The target is [citrate [pro-3S]-lyase] ligase from Enterobacterales.

Target sequence: MDTVFSLINRSDHQQIAEITRFLRANDLNIDTTVEVFITVSRNEKLLACGGIAGNIIKCVAISEQVRGEGLALTLATELVNLAYERHHSHLFIYTKTKNESLFKACGFYPIASVPDIVVLMENSDCRLSRYAKQLSQLRQPGQKGSPTP

Starting minibinder sequence: NNYEDYYDDFEEFFDELEESDNDDELMSEKGLFNFLEQGFDILVAMADEANNDDDDEILKEFLEILLSLMKGDISAKEFFKRLKKVIKKFKKSR

Co-folded model of the target and the binder:
């Protein structure tokens, strides 16, 4: 059984249709801003994918059967490298929270999250991550948006 | 401008959501993910274009309203109202 990594251009309508079905099976919609995908397949079955829209990595879906084989980290690394090759250095990732540790291993830091749903992450100078931390400290844990008693 | 295109797309999405009277879609996990995706696209596009301290202050303002939305402190409608003001400020700062 051979694992195949493929670079899929948005103009490849047949492959995009397969990616769309795979994303939906993982409770994601394809994003029209994605320019290129990397796919991981075995025996012509799509097992994982991720997309690049400018400097944003999104549309990341990874089947459970490949998470324990190191293929998920390889996919994440290849996505980051592809974004660098496309002349982006300040990258952002927007993905499901279960993928957070994967991208932390690639040097990304969280900016904001909704538990069990989504995380937004960045690499490099972490400017937005620092701003988010500052804003949380100013609001303090006991001061939620309840204006009156 | 790339952030303006994202904003225009988001406004269209929000108008369609209001016309459908389908608040249940926004409250779903998939609906919230999709809504926040568009807000994140704008944030990233603005961060890419920001190149001075005034731009950074506007970015902080947007991040604050985005975090407020994510915490449930403001509604999607209130978020969009404030986003429109942030976009106008950023455009003038250019």

All structures and mutation effects here are computed predictions, not experimental measurements.

## Step 1: L43Y

Does L43Y in the binder reduce binding to the target?

Prediction: Yes, it greatly reduces it. Binder L43, on helix 3, rests against target L128, whereas the tyrosine variant cannot be placed reliably on the target. A larger ring with a polar tip probably does not fit the space leucine fills. The starting design remains the running best.

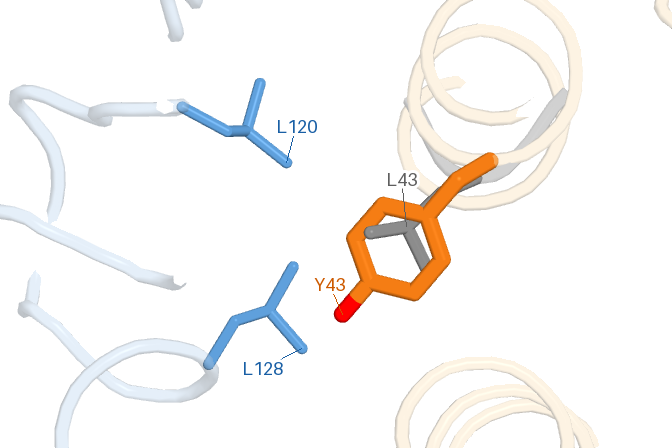
L43Y, with the old side chain in gray, the new one in orange, and target L120 and L128 in blue. Each close-up shows one of several predicted models, with close polar atoms joined by dashes; only those that persist from model to model count as bonds in the text.

## Step 2: K60N

Is K60N likely to strengthen binding?

Prediction: No, it probably weakens it greatly. Both side chains at this helix 4 position touch target Y131, but binder L63 shifts from target Y131, A132 and L135 to I111 and L128. Lysine's long carbon chain may hold the helix in place better than the short, polar asparagine. K60 stays.

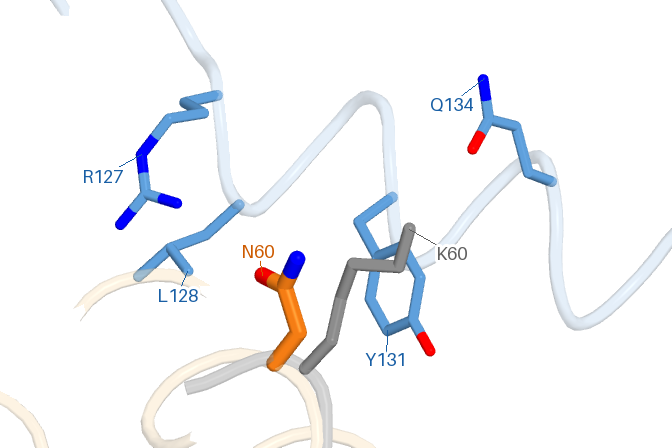
K60N with target R127, L128, Y131 and Q134.

## Step 3: E29L and N34F

Does the variant with E29L and N34F bind the target more tightly than the running best?

Prediction: No; modelled binding is weaker. Binder position 29 meets target I117 either way, and position 34 has no consistent partner before or after. The contacts do not explain the loss or show which mutation causes it. Neither is kept.

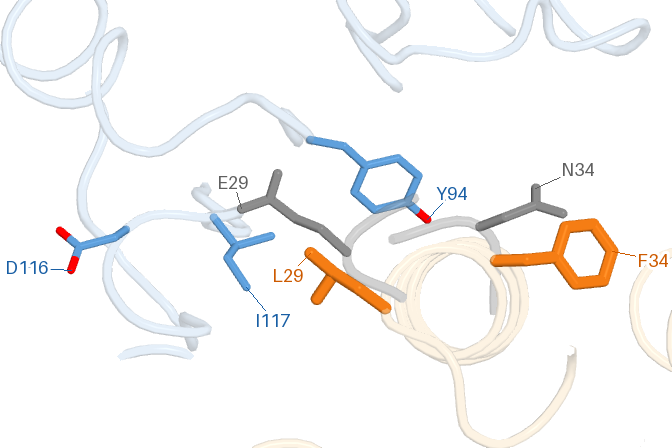
E29L and N34F with target Y94, D116 and I117.

## Step 4: N1M

Does binding rise after N1M?

Prediction: Yes, it rises. Binder N1 has no lasting contact with the target, while methionine just grazes target T33. Elsewhere, binder E37 loses its salt bridge to target K58, so the contacts offer little explanation for the gain. N1M joins the running best.

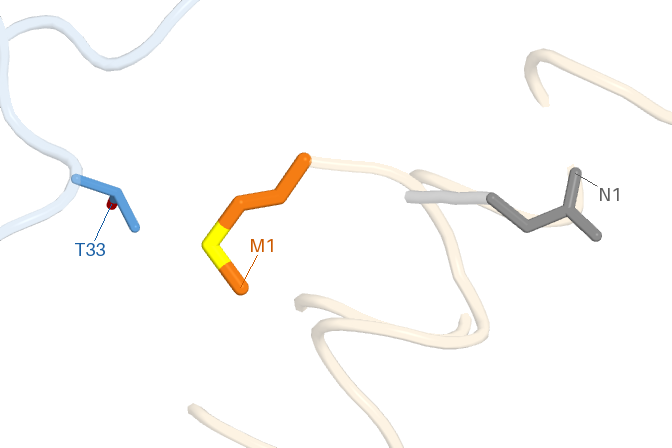
N1M with target T33, the old binder overlaid on the new pose.

## Step 5: E37L and F40I

How do E37L and F40I affect the binder's recognition of the target?

Prediction: Recognition suffers badly. In the running best, binder E37 lies against target Y94 and near D31, while binder F40 contacts target Y94, V118 and L120. The variant has no dependable bound arrangement. Isoleucine may cover this hydrophobic patch less well than a broad ring, and leucine may suit the charged surroundings of position 37 poorly. The effects cannot be separated, and both mutations are dropped.

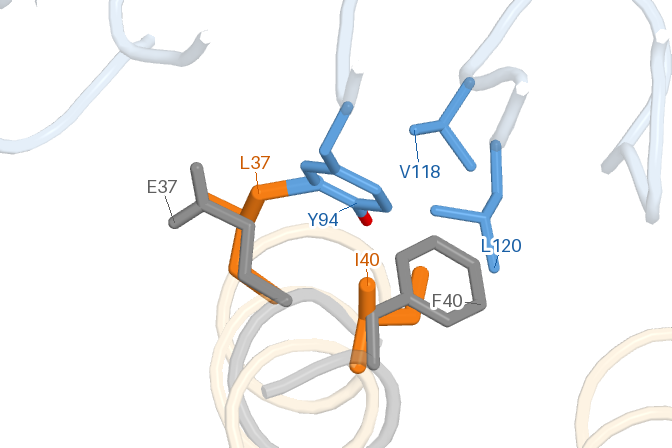
F40I and E37L with target Y94, V118 and L120.

## Step 6: L59I

Does L59I reduce binding to the target?

Prediction: No, binding holds. Binder L59 sits against target L128, which isoleucine only brushes. Close packing here seems dispensable, at least when the side chain stays hydrophobic and of the same size. The running best keeps L59.

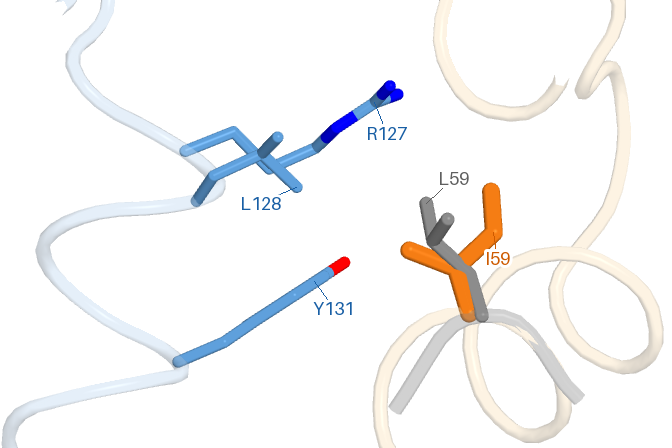
L59I with target R127, L128 and Y131.

## Step 7: D56L

Is D56L likely to strengthen binding?

Prediction: No, it probably weakens it severely. Binder D56 forms a salt bridge with target R127 and a hydrogen bond with target Y131. Leucine still touches Y131 but can make neither polar interaction, the likely reason for the loss. Binder L63 also trades target L135 for I111. D56 is retained.

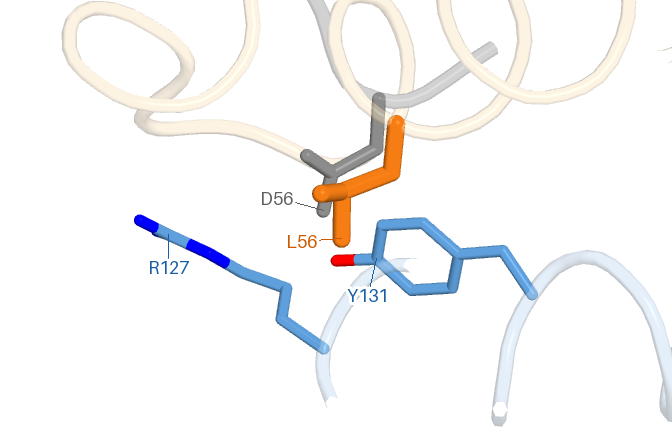
D56L with target R127 and Y131.

## Step 8: L67T

Does the L67T variant bind the target more tightly than the running best?

Prediction: No; computed binding is weaker. Binder L67 covers a nonpolar patch formed by target A112, A132 and L135. Threonine, shorter and more polar, keeps none of these contacts, which suggests that the position needs hydrophobic reach. Binder A47 also loses contact with target L128, while binder L63 picks up target I111. L67T is discarded.

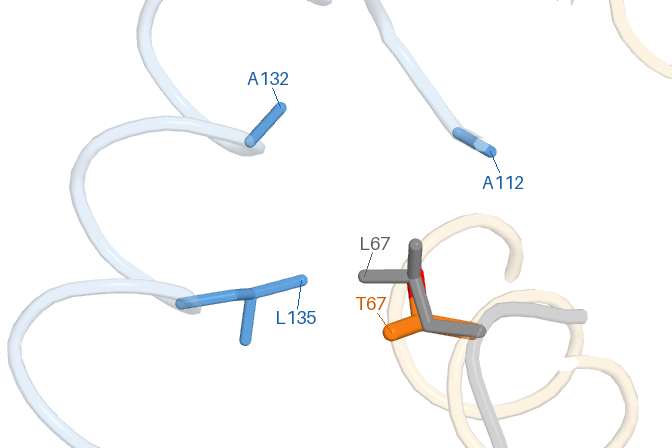
L67T with target A112, A132 and L135.

## Step 9: F33D and K60S

Does binding rise after F33D and K60S?

Prediction: No, it falls steeply. Binder F33 nestles among target L28, T95, K96, I117 and V118, and binder K60 lies along target Y131. With both replaced, no convincing complex emerges. Burying aspartate's charge in a largely nonpolar pocket is probably costly, and serine lacks lysine's reach. Shortening K60 alone is already damaging in step 2, so F33D cannot take all the blame. Neither is kept.

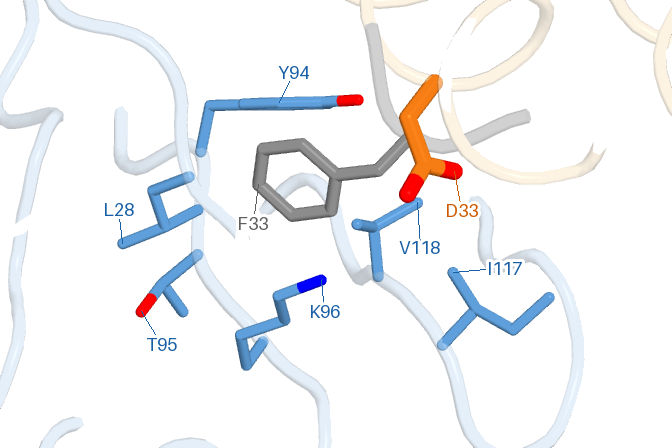
F33D with target L28, Y94, T95, K96, I117 and V118.

## Step 10: K30L and L67M

What do K30L and L67M do to recognition of the target?

Prediction: Recognition improves. Binder position 30 moves from target D27 to L28, pairing two hydrophobic side chains. At binder position 67, methionine keeps the contact with target A132 but not those with A112 and L135. The leucine pairing may help, and methionine preserves nonpolar reach that threonine lacks, but neither mutation is tested alone. Both enter the running best.

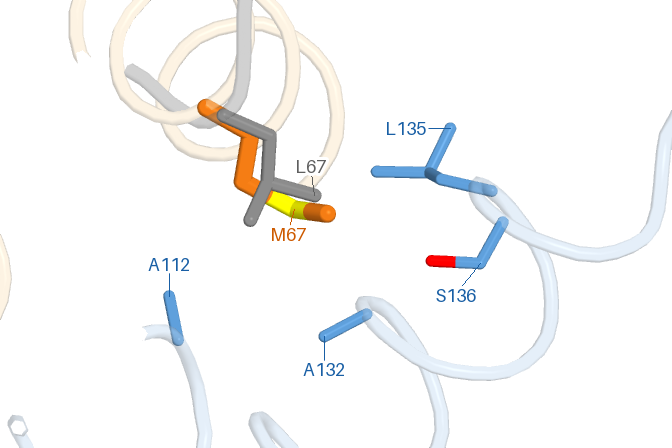
L67M with target A112, A132, L135 and S136.

## Step 11: V44F and A47E

Do V44F and A47E reduce binding to the target?

Prediction: Yes, they reduce it sharply. Binder F44 keeps valine's contacts with target I56 and F92 and adds L120 and L128. Binder E47 gains a salt bridge to target R127, but loses alanine's backbone hydrogen bond to it and approaches the like charge of target D125.

Binder D48 also loses its hydrogen bond to target N55, and binder L59 parts from target L128. Crowding, repulsion or both may outweigh the added contacts. The pair is dropped.

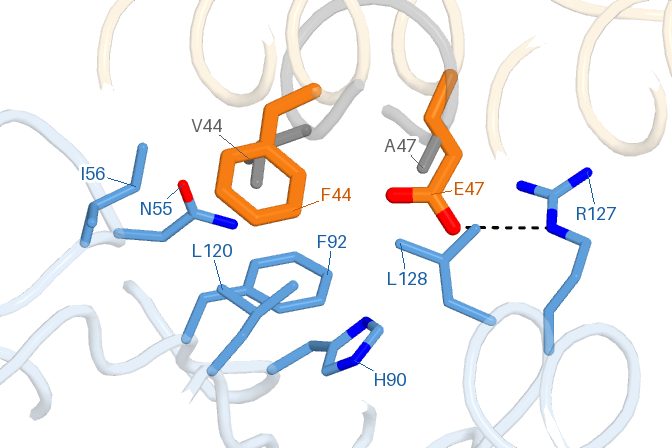
V44F and A47E with target N55, I56, H90, F92, L120, R127 and L128.

## Step 12: N34D and A47S

Are N34D and A47S likely to strengthen binding?

Prediction: Yes, likely. Binder N34 only skims target N29, whereas aspartate forms a hydrogen bond with it. Binder S47 preserves alanine's contact with target L128 and backbone hydrogen bond to target R127, and adds another hydrogen bond to that arginine. Each mutation supplies a polar interaction with little or no extra bulk, and either could account for the gain. Both are carried forward.

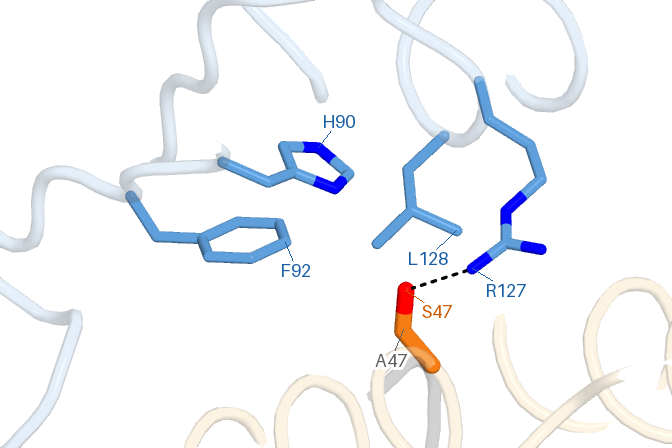
A47S with target H90, F92, R127 and L128.

## Step 13: E37N and K71N

Does the variant with E37N and K71N bind more tightly than the running best?

Prediction: No, modelled binding is essentially unchanged. In the running best, binder E37 again has its salt bridge to target K58, but sits near the negative target D31. Asparagine hydrogen-bonds to both and keeps the contacts with target Y94, perhaps an even trade.

K71N removes a positive charge near target R139, and binder D56 loses its packing against target Y131. Neither mutation is adopted.

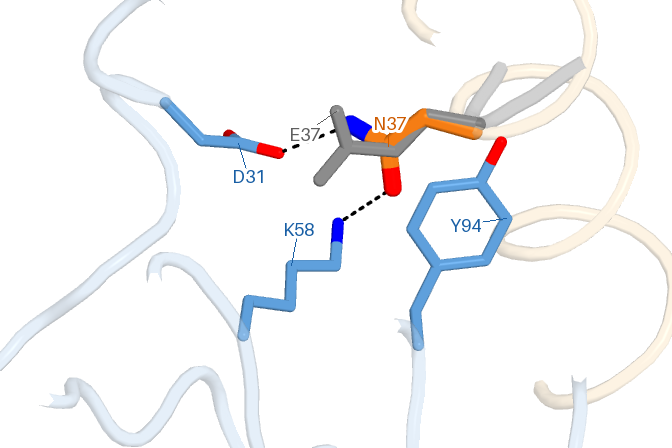
E37N with target D31, K58 and Y94.

## Step 14: E37N and S68E

Does binding rise after E37N and S68E?

Prediction: No, it stays flat. Binder N37 again replaces a salt bridge with hydrogen bonds to target D31 and K58. Binder S68 has no regular partner, while glutamate reaches target R139 to form a salt bridge. Such a pair may add little at the edge of an interface, where water competes for both charges. The running best is unchanged.

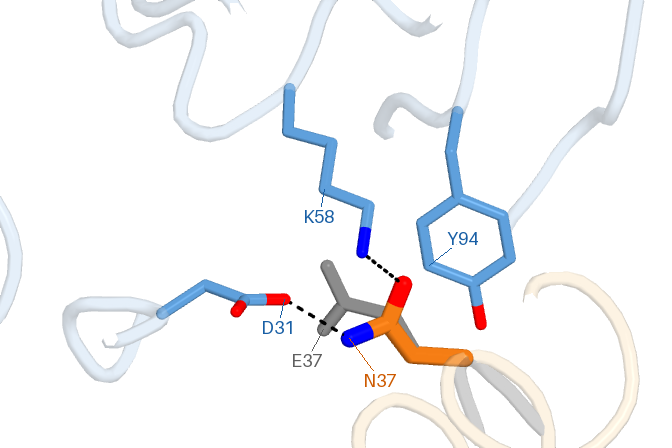
E37N shown beside target D31, K58 and Y94.

## Step 15: F33M and E37N

What is the effect of F33M and E37N on how well the binder recognises the target?

Prediction: Recognition looks essentially the same. Binder M33 keeps phenylalanine's contacts with target L28, Y94, K96, I117 and V118, losing only T95, and binder N37 behaves as before. Binder D34 and L36 gain packing against target N29 and Y94 respectively, while binder D56 loses it against target Y131. The pocket around position 33 seems to accept a large nonpolar side chain without a ring. Neither mutation is carried forward.

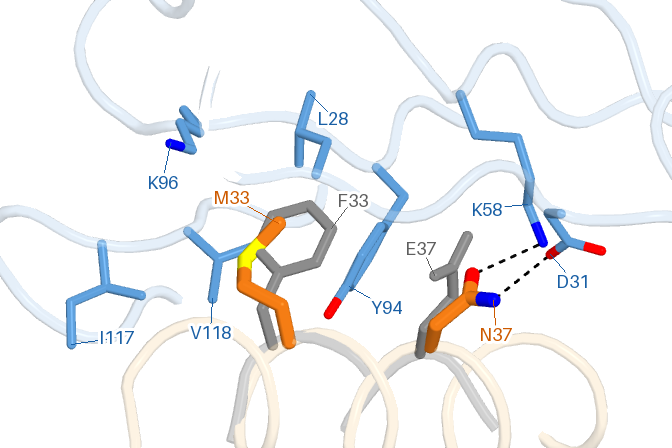
F33M and E37N with target L28, D31, K58, Y94, K96, I117 and V118.

## Step 16: E25K and D41S

Do E25K and D41S reduce binding to the target?

Prediction: No, binding holds. Binder position 25, on helix 2, makes no persistent contact with either charge. Binder D41 forms a salt bridge with target K58 but lies near target D31, while serine only lightly touches target I56 and K58. Losing an attraction and a repulsion together may roughly cancel. The running best stays as it is.

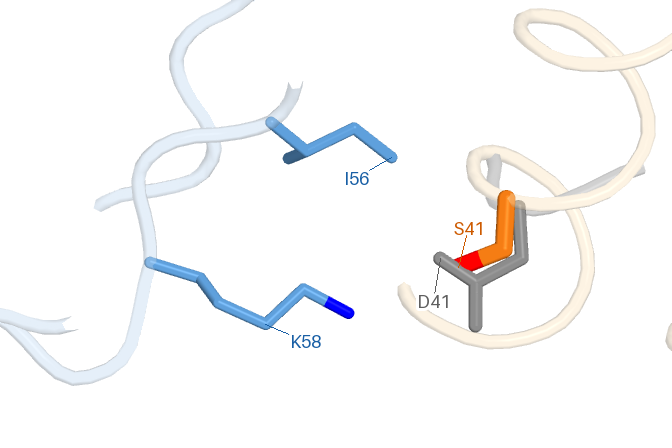
D41S with target I56 and K58.

## Step 17: D56E

Is D56E likely to strengthen binding?

Prediction: No, it is probably neutral. Binder E56 preserves the salt bridge to target R127 and the hydrogen bond to target Y131, while its packing shifts from the tyrosine to the arginine. Taken with D56L, this suggests that the carboxylate matters more than the exact side-chain length. D56 stays.

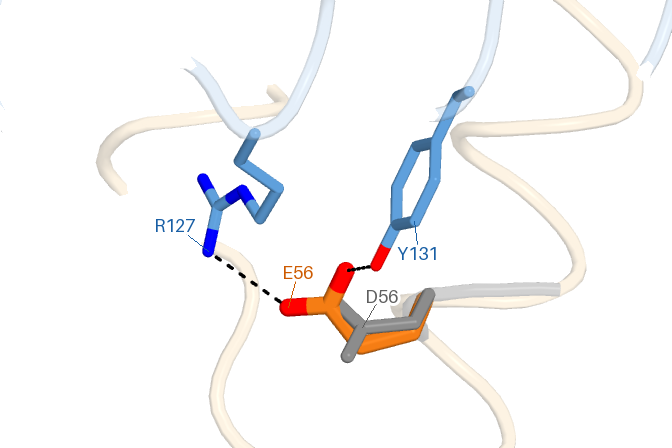
D56E with target R127 and Y131.

## What the target wants from a binder

The best design overall carries N1M, K30L, N34D, A47S and L67M. It is predicted to bind far better than the starting design, and its interface is modelled with confidence.

Final sequence: MNYEDYYDDFEEFFDELEESDNDDELMSELGLFDFLEQGFDILVAMSDEANNDDDDEILKEFLEILMSLMKGDISAKEFFKRLKKVIKKFKKSR

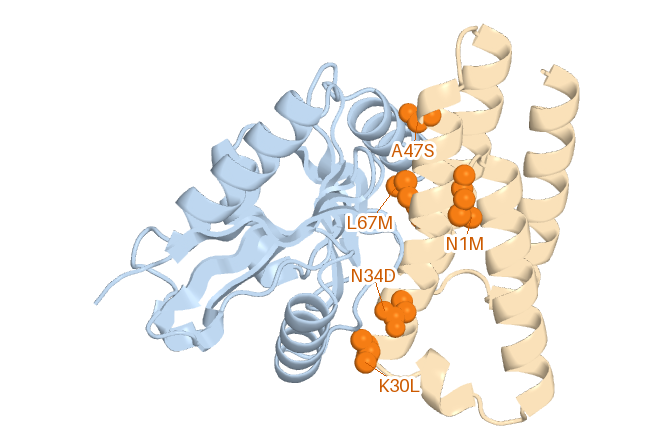
The whole final complex, with the target in pale blue, the binder in pale orange, and side chains that differ from the start as orange spheres.

Binder helices 3 and 4 carry the interface. On helix 3, the predictions favor phenylalanine or methionine at 33, in the pocket lined by target L28, I117 and V118. They also favor keeping F40 against target Y94 and L120, L43 against target L128, and V44 against target I56 and F92. On helix 4, they favor an acidic residue at 56 for target R127 and Y131, the long lysine at 60, and leucine or methionine at 67 for target A132.

Around this core, the favored design has L30 beside target L28, and small hydrogen-bonding side chains at 34 and 47 for target N29 and R127, though each arrives with a second mutation. Methionine at binder position 1 is favored for unclear reasons. Binder positions 25, 37, 41, 59, 68 and 71 each tolerate a substitution without predicted gain.

The predictions disfavor tyrosine at 43, leucine at 56, and short polar residues at 60 or 67. Evidence from paired mutations also warns against a negative charge at 33, E37L with F40I, E29L with N34F, and added bulk at 44 and 47, even when it creates new contacts.